# Side-chain replacements in a nanobody against an Oceanospirillaceae dehydrogenase

The target was a dehydrogenase from Oceanospirillaceae: MSERLNDLTQRLHQVGERLRKAQPQSAGVISDEILHQLDQVIDQLREHSGAGYQEGHDWVVQIFTHLPQLNPVIDRDILWYFGGDCLHFLTDDEIALFQQLDEKEAEAESNGEDFDRTAEKARLSAAD

The starting nanobody, numbered sequentially along its chain, was: QVQLVESGGGLVQSGDSLRLSCTASGRTFSIVAAGWYRQAPGKRRELVADILSDVVINYADSVKGRFTISRDNTKDTVYLQMNSLKPEDTAVYYCNARFSENYRDYWGKGTQVTVSS

Structure prediction before any mutation:
Amino acid sequence: MSERLNDLTQRLHQVGERLRKAQPQSAGVISDEILHQLDQVIDQLREHSGAGYQEGHDWVVQIFTHLPQLNPVIDRDILWYFGGDCLHFLTDDEIALFQQLDEKEAEAESNGEDFDRTAEKARLSAAD
Amino acid sequence: QVQLVESGGGLVQSGDSLRLSCTASGRTFSIVAAGWYRQAPGKRRELVADILSDVVINYADSVKGRFTISRDNTKDTVYLQMNSLKPEDTAVYYCNARFSENYRDYWGKGTQVTVSS
Repeated sequence: MSERLNDLTQRLHQVGERLRKAQPQSAGVISDEILHQLDQVIDQLREHSGAGYQEGHDWVVQIFTHLPQLNPVIDRDILWYFGGDCLHFLTDDEIALFQQLDEKEAEAESNGEDFDRTAEKARLSAAD
Repeated sequence: QVQLVESGGGLVQSGDSLRLSCTASGRTFSIVAAGWYRQAPGKRRELVADILSDVVINYADSVKGRFTISRDNTKDTVYLQMNSLKPEDTAVYYCNARFSENYRDYWGKGTQVTVSS
């Protein structure tokens, strides 16, 4: 659980950094308000606030609904971690990949084994 | 199967310009994100520039102001305009792209850029 929360929070932080770098040349598409909302989500997640998960979910849905040109900046893992309405933006193949990945992670944990989610995701995505 | 083919590399003098092209073949889906990476001998592959959308473009600090990434989705082609080249830019340059079909990363085989002093 805490490893998934840390991964989610780290990915959201990277999203924020990329958006800030791009903001001056975005012609107003990347607003201060969107960045501020994301910062609040990250702070709430780091504080283990119950609101952070719901507000993060809603922030992502807002992007996909109203600012679709920003969609590629949102890691697909973020959609999976938030779930709910975010799952509508994933393909069936992506959902199957993430389900398989979560199943493998759970198996490793029950066996007391380390699990490298990034490496396994890359392996499964190669489809070879 | 999607394949990325880079072109435009070569041997140039310090201060020269080159334009790299990366074209996708065998695909029917839109480019979601694309980038250029480089790897010098004995070094890790590093990001040079990427374009995640028309409004989200990032550059490595070492190339900012000199290099420009762009794309033409009607031609499924990604470009890297490299100006004011330095010997430190010498590397194999790789194209990376992600497509809307499966959001997988595809890599080209690379093109050599050599900048002599």

Every structure and binding outcome described here came from computation rather than from experiment.

## 1. D50Y + V55S

The replacements D50Y + V55S were predicted to hurt binding. In CDR2 of the starting binder, D50 formed a salt bridge with target R18, while V55 rested against target S26 and V29. The variant could not be placed on the target with confidence, so its contacts were unknown. Tyrosine lacks the charge of aspartate, and serine offers less nonpolar surface than valine, so either change could have contributed. The starting design remained the incumbent.

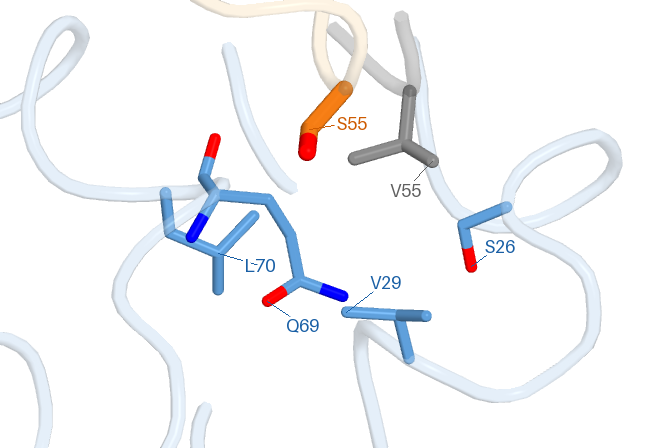
V55S, with the variant laid onto the earlier design's pose, showing the old side chain in gray, the new one in orange and target S26, V29, Q69 and L70 in blue. Dashes in these pictures mark polar contacts in a single prediction; the text counts only contacts that most of the models share.

## 2. S53N

For S53N, the computed consequence was much poorer binding. S53, in the binder's CDR2, had made a hydrogen bond to the backbone of target Q69, and no reliable pose emerged after its replacement. Asparagine can also form hydrogen bonds, but its longer side chain may not have fitted so close to the target's main chain. Serine was kept.

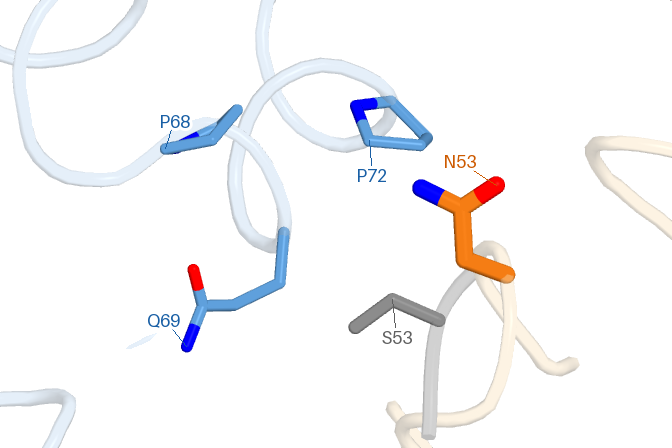
S53N, with the variant laid onto the earlier design's pose, beside target P68, Q69 and P72.

## 3. Y103W

The Y103W variant was predicted to engage the target more strongly than the incumbent did. In the binder's CDR3, tyrosine had lain against target R76, T91 and E94. Tryptophan kept R76 but exchanged the others for N71 and P72. Its broad indole ring plausibly suited a surface offering both a proline ring and an arginine side chain. Elsewhere, binder R104 gained contact with target D128, and binder V32 eased away from target P72. The variant became the incumbent.

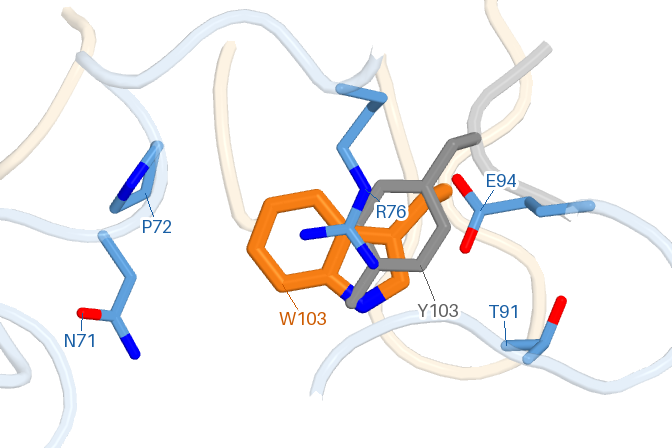
Y103W among target N71, P72, R76, T91 and E94.

## 4. L52W + I57M

In the L52W + I57M variant, the modelled interaction was greatly weakened. Within the binder's CDR2, L52 had sat against target R18 and V73, whereas I57 only grazed target A22. The variant had no dependable pose. Crowding by tryptophan at an already occupied site was a reasonable explanation, although a contribution from methionine could not be excluded. Neither replacement was retained.

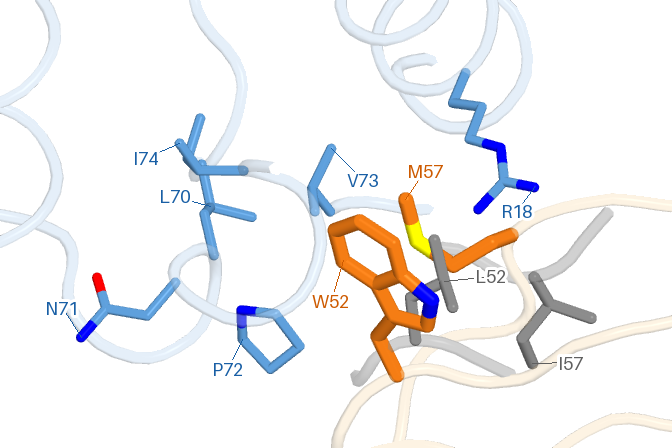
L52W + I57M, with the variant laid onto the earlier design's pose, near target R18 and L70 through I74.

## 5. W103R

With W103R, predicted binding was sharply diminished. The binder's tryptophan had covered target N71, P72 and R76, and the arginine variant could not be positioned reliably. The replacement removed the aromatic ring and introduced a positive charge where the nearby target R76 already carried one. Both effects were likely to be unfavorable, and W103 stayed.

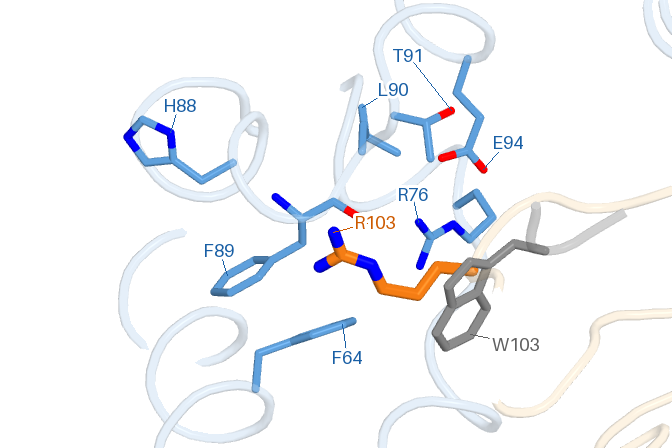
W103R with target F64, R76, H88, F89, L90, T91 and E94.

## 6. A33W + W103Q

A33W + W103Q appeared, in the prediction, to hurt binding. The binder adopted a different pose, in which CDR1 residue 33, formerly just brushing target P72, lay against target R18. Binder Q103 still met target N71 and P72 but lacked the contact that tryptophan had made with R76. This was consistent with a preference for an aromatic ring at 103, although the second replacement and the altered pose prevented a clean attribution. The incumbent was unchanged.

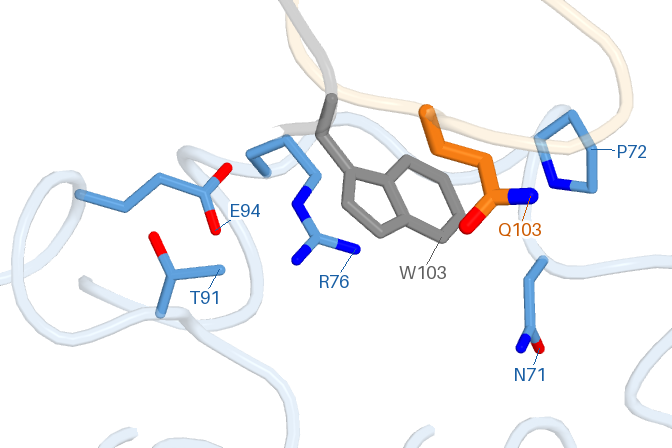
W103Q with target N71, P72, R76, T91 and E94.

## 7. V55F

The expected consequence of V55F was improved binding. In the incumbent, this CDR2 valine had appreciable contact only with target S26. Phenylalanine reached across target Q25, S26, V29, I30, Q69 and L70. The ring apparently filled a partly hydrophobic site, lined by two separate stretches of the target chain, that valine was too short to span.

Binder N58 also gained a hydrogen bond to target K21, while binder S53 lost its bond to the backbone of target Q69. V55F was carried forward alongside Y103W.

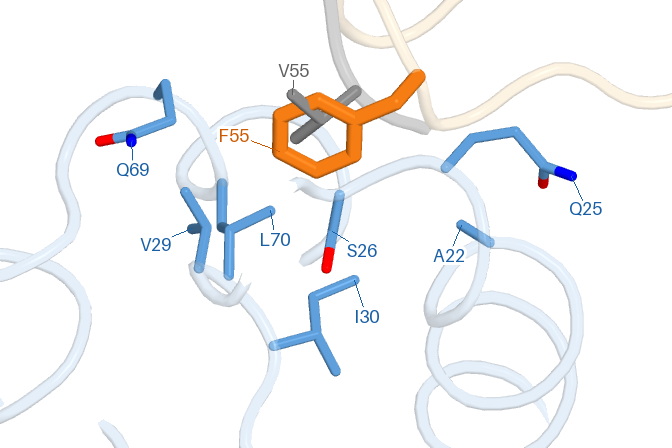
V55F among target A22, Q25, S26, V29, I30, Q69 and L70.

## 8. V32K + L52I

The V32K + L52I variant was computed to engage the target far less strongly than the incumbent did. At binder position 32, in CDR1, lysine merely skimmed target P72, as valine had. At position 52, isoleucine kept target V73 but traded R18 for P72. Binder V56 lost its contact with target V73, although binder S53 recovered its hydrogen bond to the target's Q69 backbone. The branch near the main chain in isoleucine may have disturbed CDR2 packing, and lysine added a charge with no evident partner. Both were discarded.

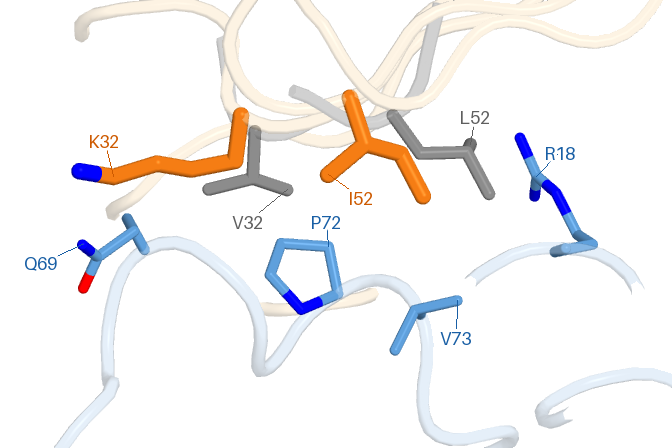
V32K + L52I with target R18, Q69, P72 and V73.

## 9. D50N

In the D50N variant, the predicted interaction was severely weakened. Binder D50 had been paired with target R18, and with asparagine in its place no trustworthy pose was found. Because the two side chains are nearly the same size and shape, the result pointed to the negative charge as the important property. An amide was apparently no substitute for the carboxylate of a salt bridge, and D50 was kept.

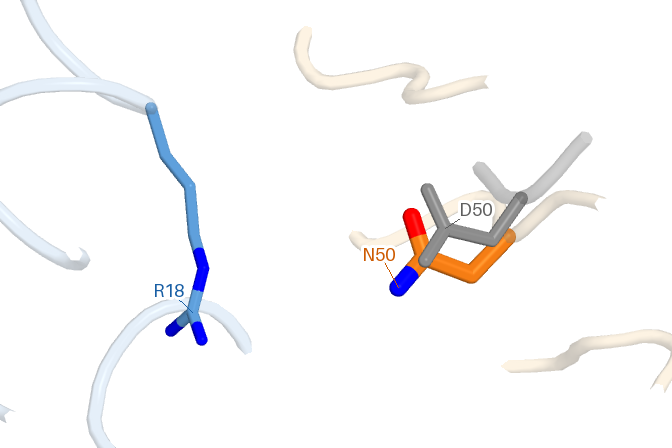
D50N with target R18.

## 10. D50N + Y59W

With D50N + Y59W, modelled binding was greatly diminished. Binder N50 made no lasting target contact in place of the salt bridge to R18. In CDR2, W59 settled against target K21, which tyrosine had scarcely reached, but binder L52 lost target R18 and binder N58 lost its hydrogen bond to K21. Binder K64 also ceased to lie near the like-charged K21. Any benefit from that relief or from the new ring contact seemed too small to offset the losses. The incumbent stood.

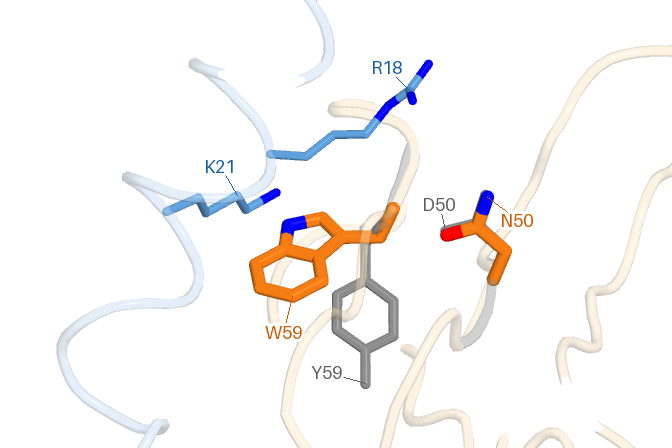
D50N + Y59W with target R18 and K21.

## 11. V56Y + Y59S

V56Y + Y59S was predicted to impair binding. In the binder's CDR2, V56 had rested on target A22 and V73. Tyrosine instead met R18, K21 and A22, while serine at binder position 59 gave up a marginal contact with K21. Binder N58 gained packing against K21, but the D50 salt bridge and the L52 contact with target R18 both vanished, as did the contact of binder F55 with target I30. The large ring at 56 may have made its contacts at its neighbors' expense. The pair was not adopted.

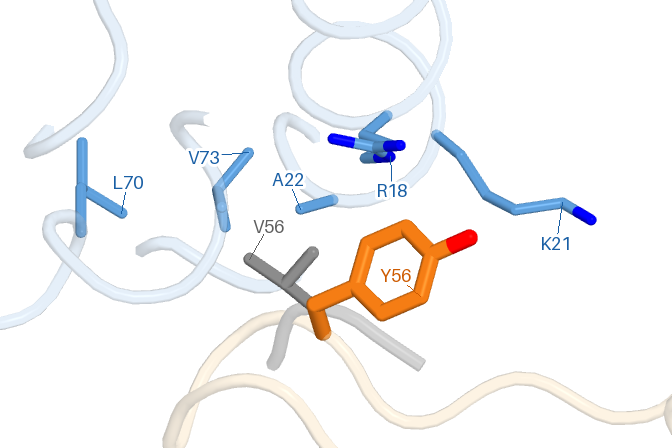
V56Y among target R18, K21, A22, L70 and V73.

## 12. V32A + S53A

For V32A + S53A, the computed result was better binding. Binder A32 lay against target P72, which valine had only grazed, and binder residue 53 remained in faint contact with target Q69. The serine's hydrogen bond had already disappeared with V55F, so removing its hydroxyl probably cost little. Smaller side chains may have eased the approach to the target, but these modest contact changes did not fully explain the gain or assign it to either position. Both alanines entered the incumbent.

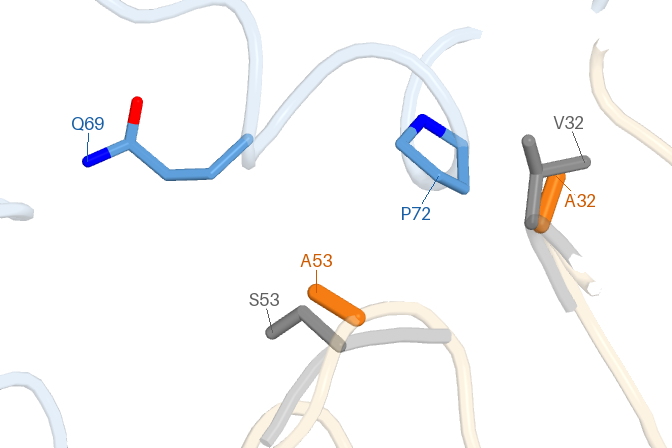
V32A + S53A with target Q69 and P72.

## 13. R98L + S100D

The R98L + S100D variant was expected to hold the target much less strongly than the incumbent did. In the binder's CDR3, R98 had only a glancing contact with target P72 and leucine had no persistent one. Position 100 made no steady contact with either side chain. The contacts did not account for so large a loss. The shift toward negative charge or a change in loop shape might have been responsible. Neither replacement was kept.

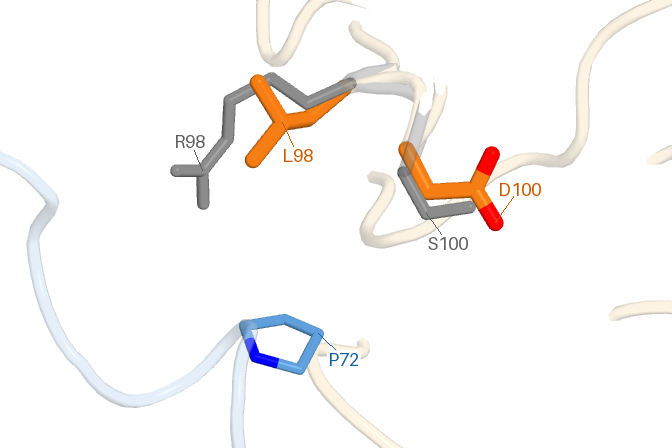
R98L + S100D with target P72.

## 14. N58D + F99M

In the N58D + F99M variant, the modelled interaction was strengthened. At binder position 58, in CDR2, the hydrogen bond to target K21 became a salt bridge, with little change in side-chain shape. CDR3 residue 99 had no sustained target contact before or after. The new charge pair was the more evident explanation, although neither replacement was tested alone and methionine could have acted indirectly. Both were carried forward.

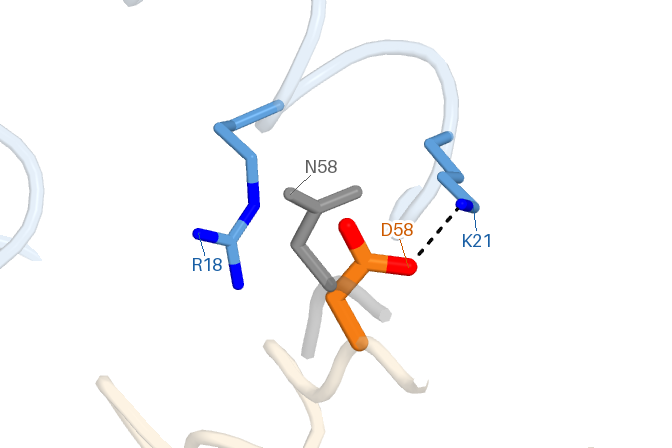
N58D with target R18 and K21.

## 15. L52I

With L52I alone, predicted binding was diminished. As in variant 8, isoleucine contacted target P72 and V73 instead of R18 and V73, and binder V56 lost V73. Binder W103 also lost target N71 and P72, and binder R98 came close to the like-charged target R76. New contacts from binder A33 to target P72 and from binder A53 to target Q69 did not compensate. Since leucine and isoleucine are isomers, the site appeared to be sensitive to shape as well as hydrophobicity. L52 remained.

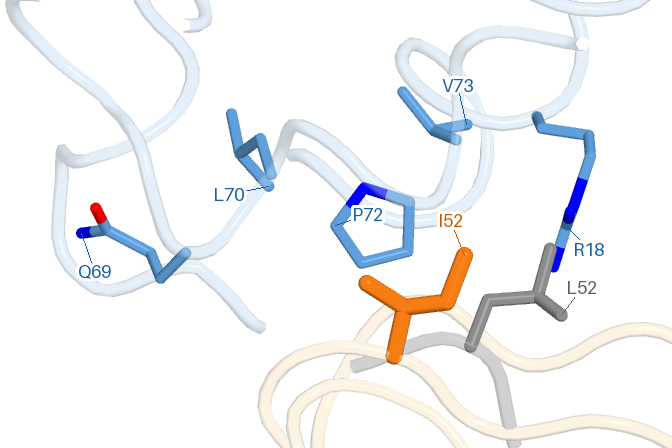
L52I among target R18, Q69, L70, P72 and V73.

## 16. A53L

A53L appeared to do substantial harm to predicted binding. The binder's alanine had lain just within reach of target Q69, and the leucine variant yielded no convincing pose. Together with S53N, this suggested a limit on size, because a polar and a nonpolar enlargement had each fared badly. A light contact did not necessarily mean spare room. Alanine was retained.

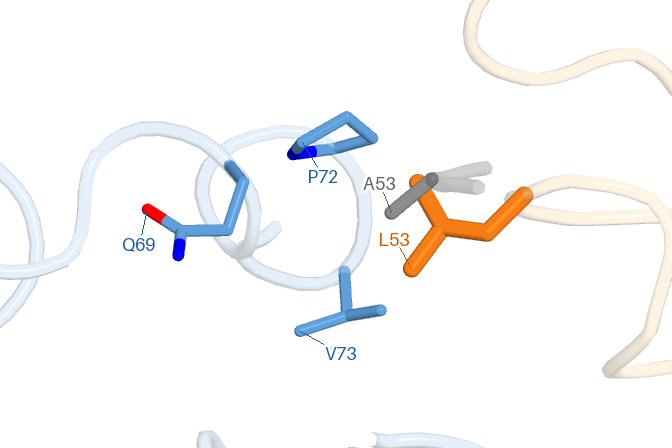
A53L with target Q69, P72 and V73.

## 17. A32I + V56Y

The modelled consequence of A32I + V56Y was far poorer binding. In the incumbent, binder A32 now touched target P72 only lightly, and binder V56 rested on target A22 and V73. The variant's position on the target was uncertain. Added bulk at either site could have interfered, and tyrosine at 56 had also been present in variant 11, though it was never tested alone. The incumbent was kept.

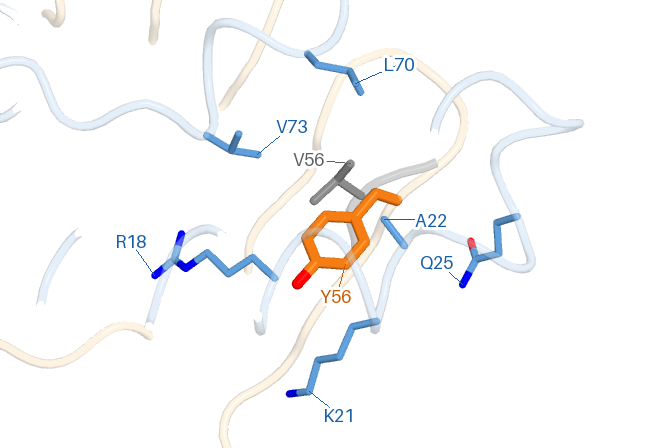
V56Y with target R18, K21, A22, Q25, L70 and V73.

## 18. A32Y + L52V

The A32Y + L52V variant was predicted to engage the target less strongly than the incumbent did. Binder Y32 spread over target P68, Q69 and P72, where alanine had only brushed P72. Binder V52, like isoleucine before it, kept target V73 and exchanged R18 for P72.

Binder A33, A53 and D58 gained contacts with target P72, Q69 and R18, respectively. In CDR3, however, W103 lost target P72 and R76, and R104 lost a salt bridge with target D128. The gains around CDR1 and CDR2 seemed to come at the cost of CDR3, and the variant was set aside.

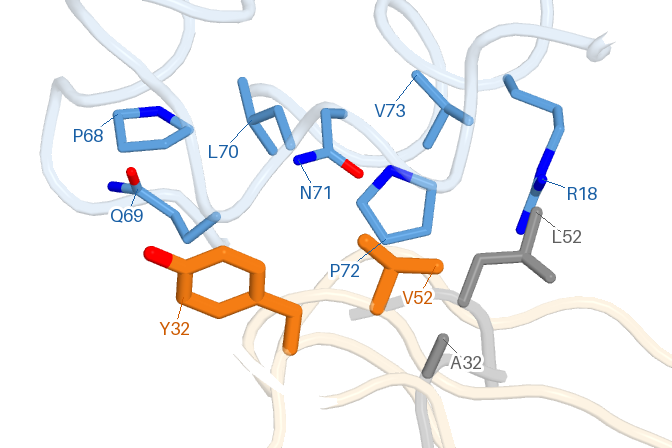
A32Y + L52V among target R18, P68, Q69, L70, N71, P72 and V73.

## The resulting design

The best design was variant 14, which carried V32A + S53A + V55F + N58D + F99M + Y103W and was predicted to bind far better than the starting nanobody.

Its sequence was: QVQLVESGGGLVQSGDSLRLSCTASGRTFSIAAAGWYRQAPGKRRELVADILADFVIDYADSVKGRFTISRDNTKDTVYLQMNSLKPEDTAVYYCNARMSENWRDYWGKGTQVTVSS

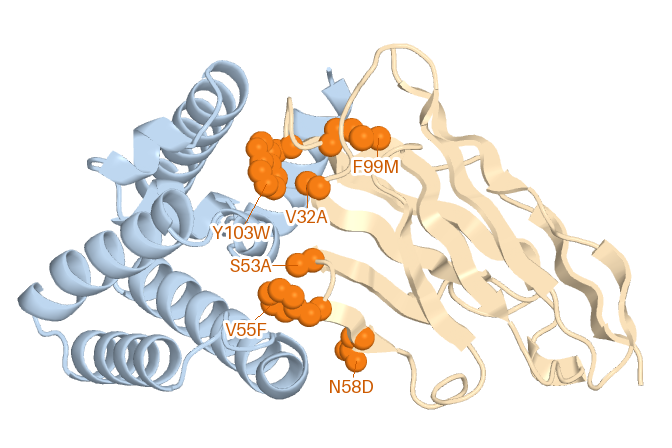
The whole final complex, with the target in pale blue, the binder in pale orange and the side chains that differ from the start as orange spheres.

## What the target asked of a binder

The predictions favored acidic CDR2 side chains opposite the target's helical R18 and K21. Binder D50 paired with R18 and did not tolerate even conversion to its amide. Binder D58 paired with K21, although its apparent benefit was seen only together with F99M.

They also favored large aromatic residues at two binder positions, each supported by a single replacement. F55 spanned the site around target V29, I30 and L70, and W103 covered target N71, P72 and R76. Aliphatic packing came from binder L52, against target R18 and V73, and binder V56, against target A22 and V73. Alanines were preferred as a pair at binder positions 32 and 53. In the final model, binder R98 made a hydrogen bond to the backbone of target P72, and binder R104 formed a salt bridge with target D128.

The clearest changes to avoid in the binder were neutralizing D50, exchanging L52 for isoleucine, enlarging residue 53 and placing arginine at 103. Paired replacements also cautioned, less decisively, against bulk at 32 or 56, other side chains at 52, and R98L + S100D. Added contacts tended to be favored only when the salt bridge to target R18 and the packing of binder L52 and W103 survived.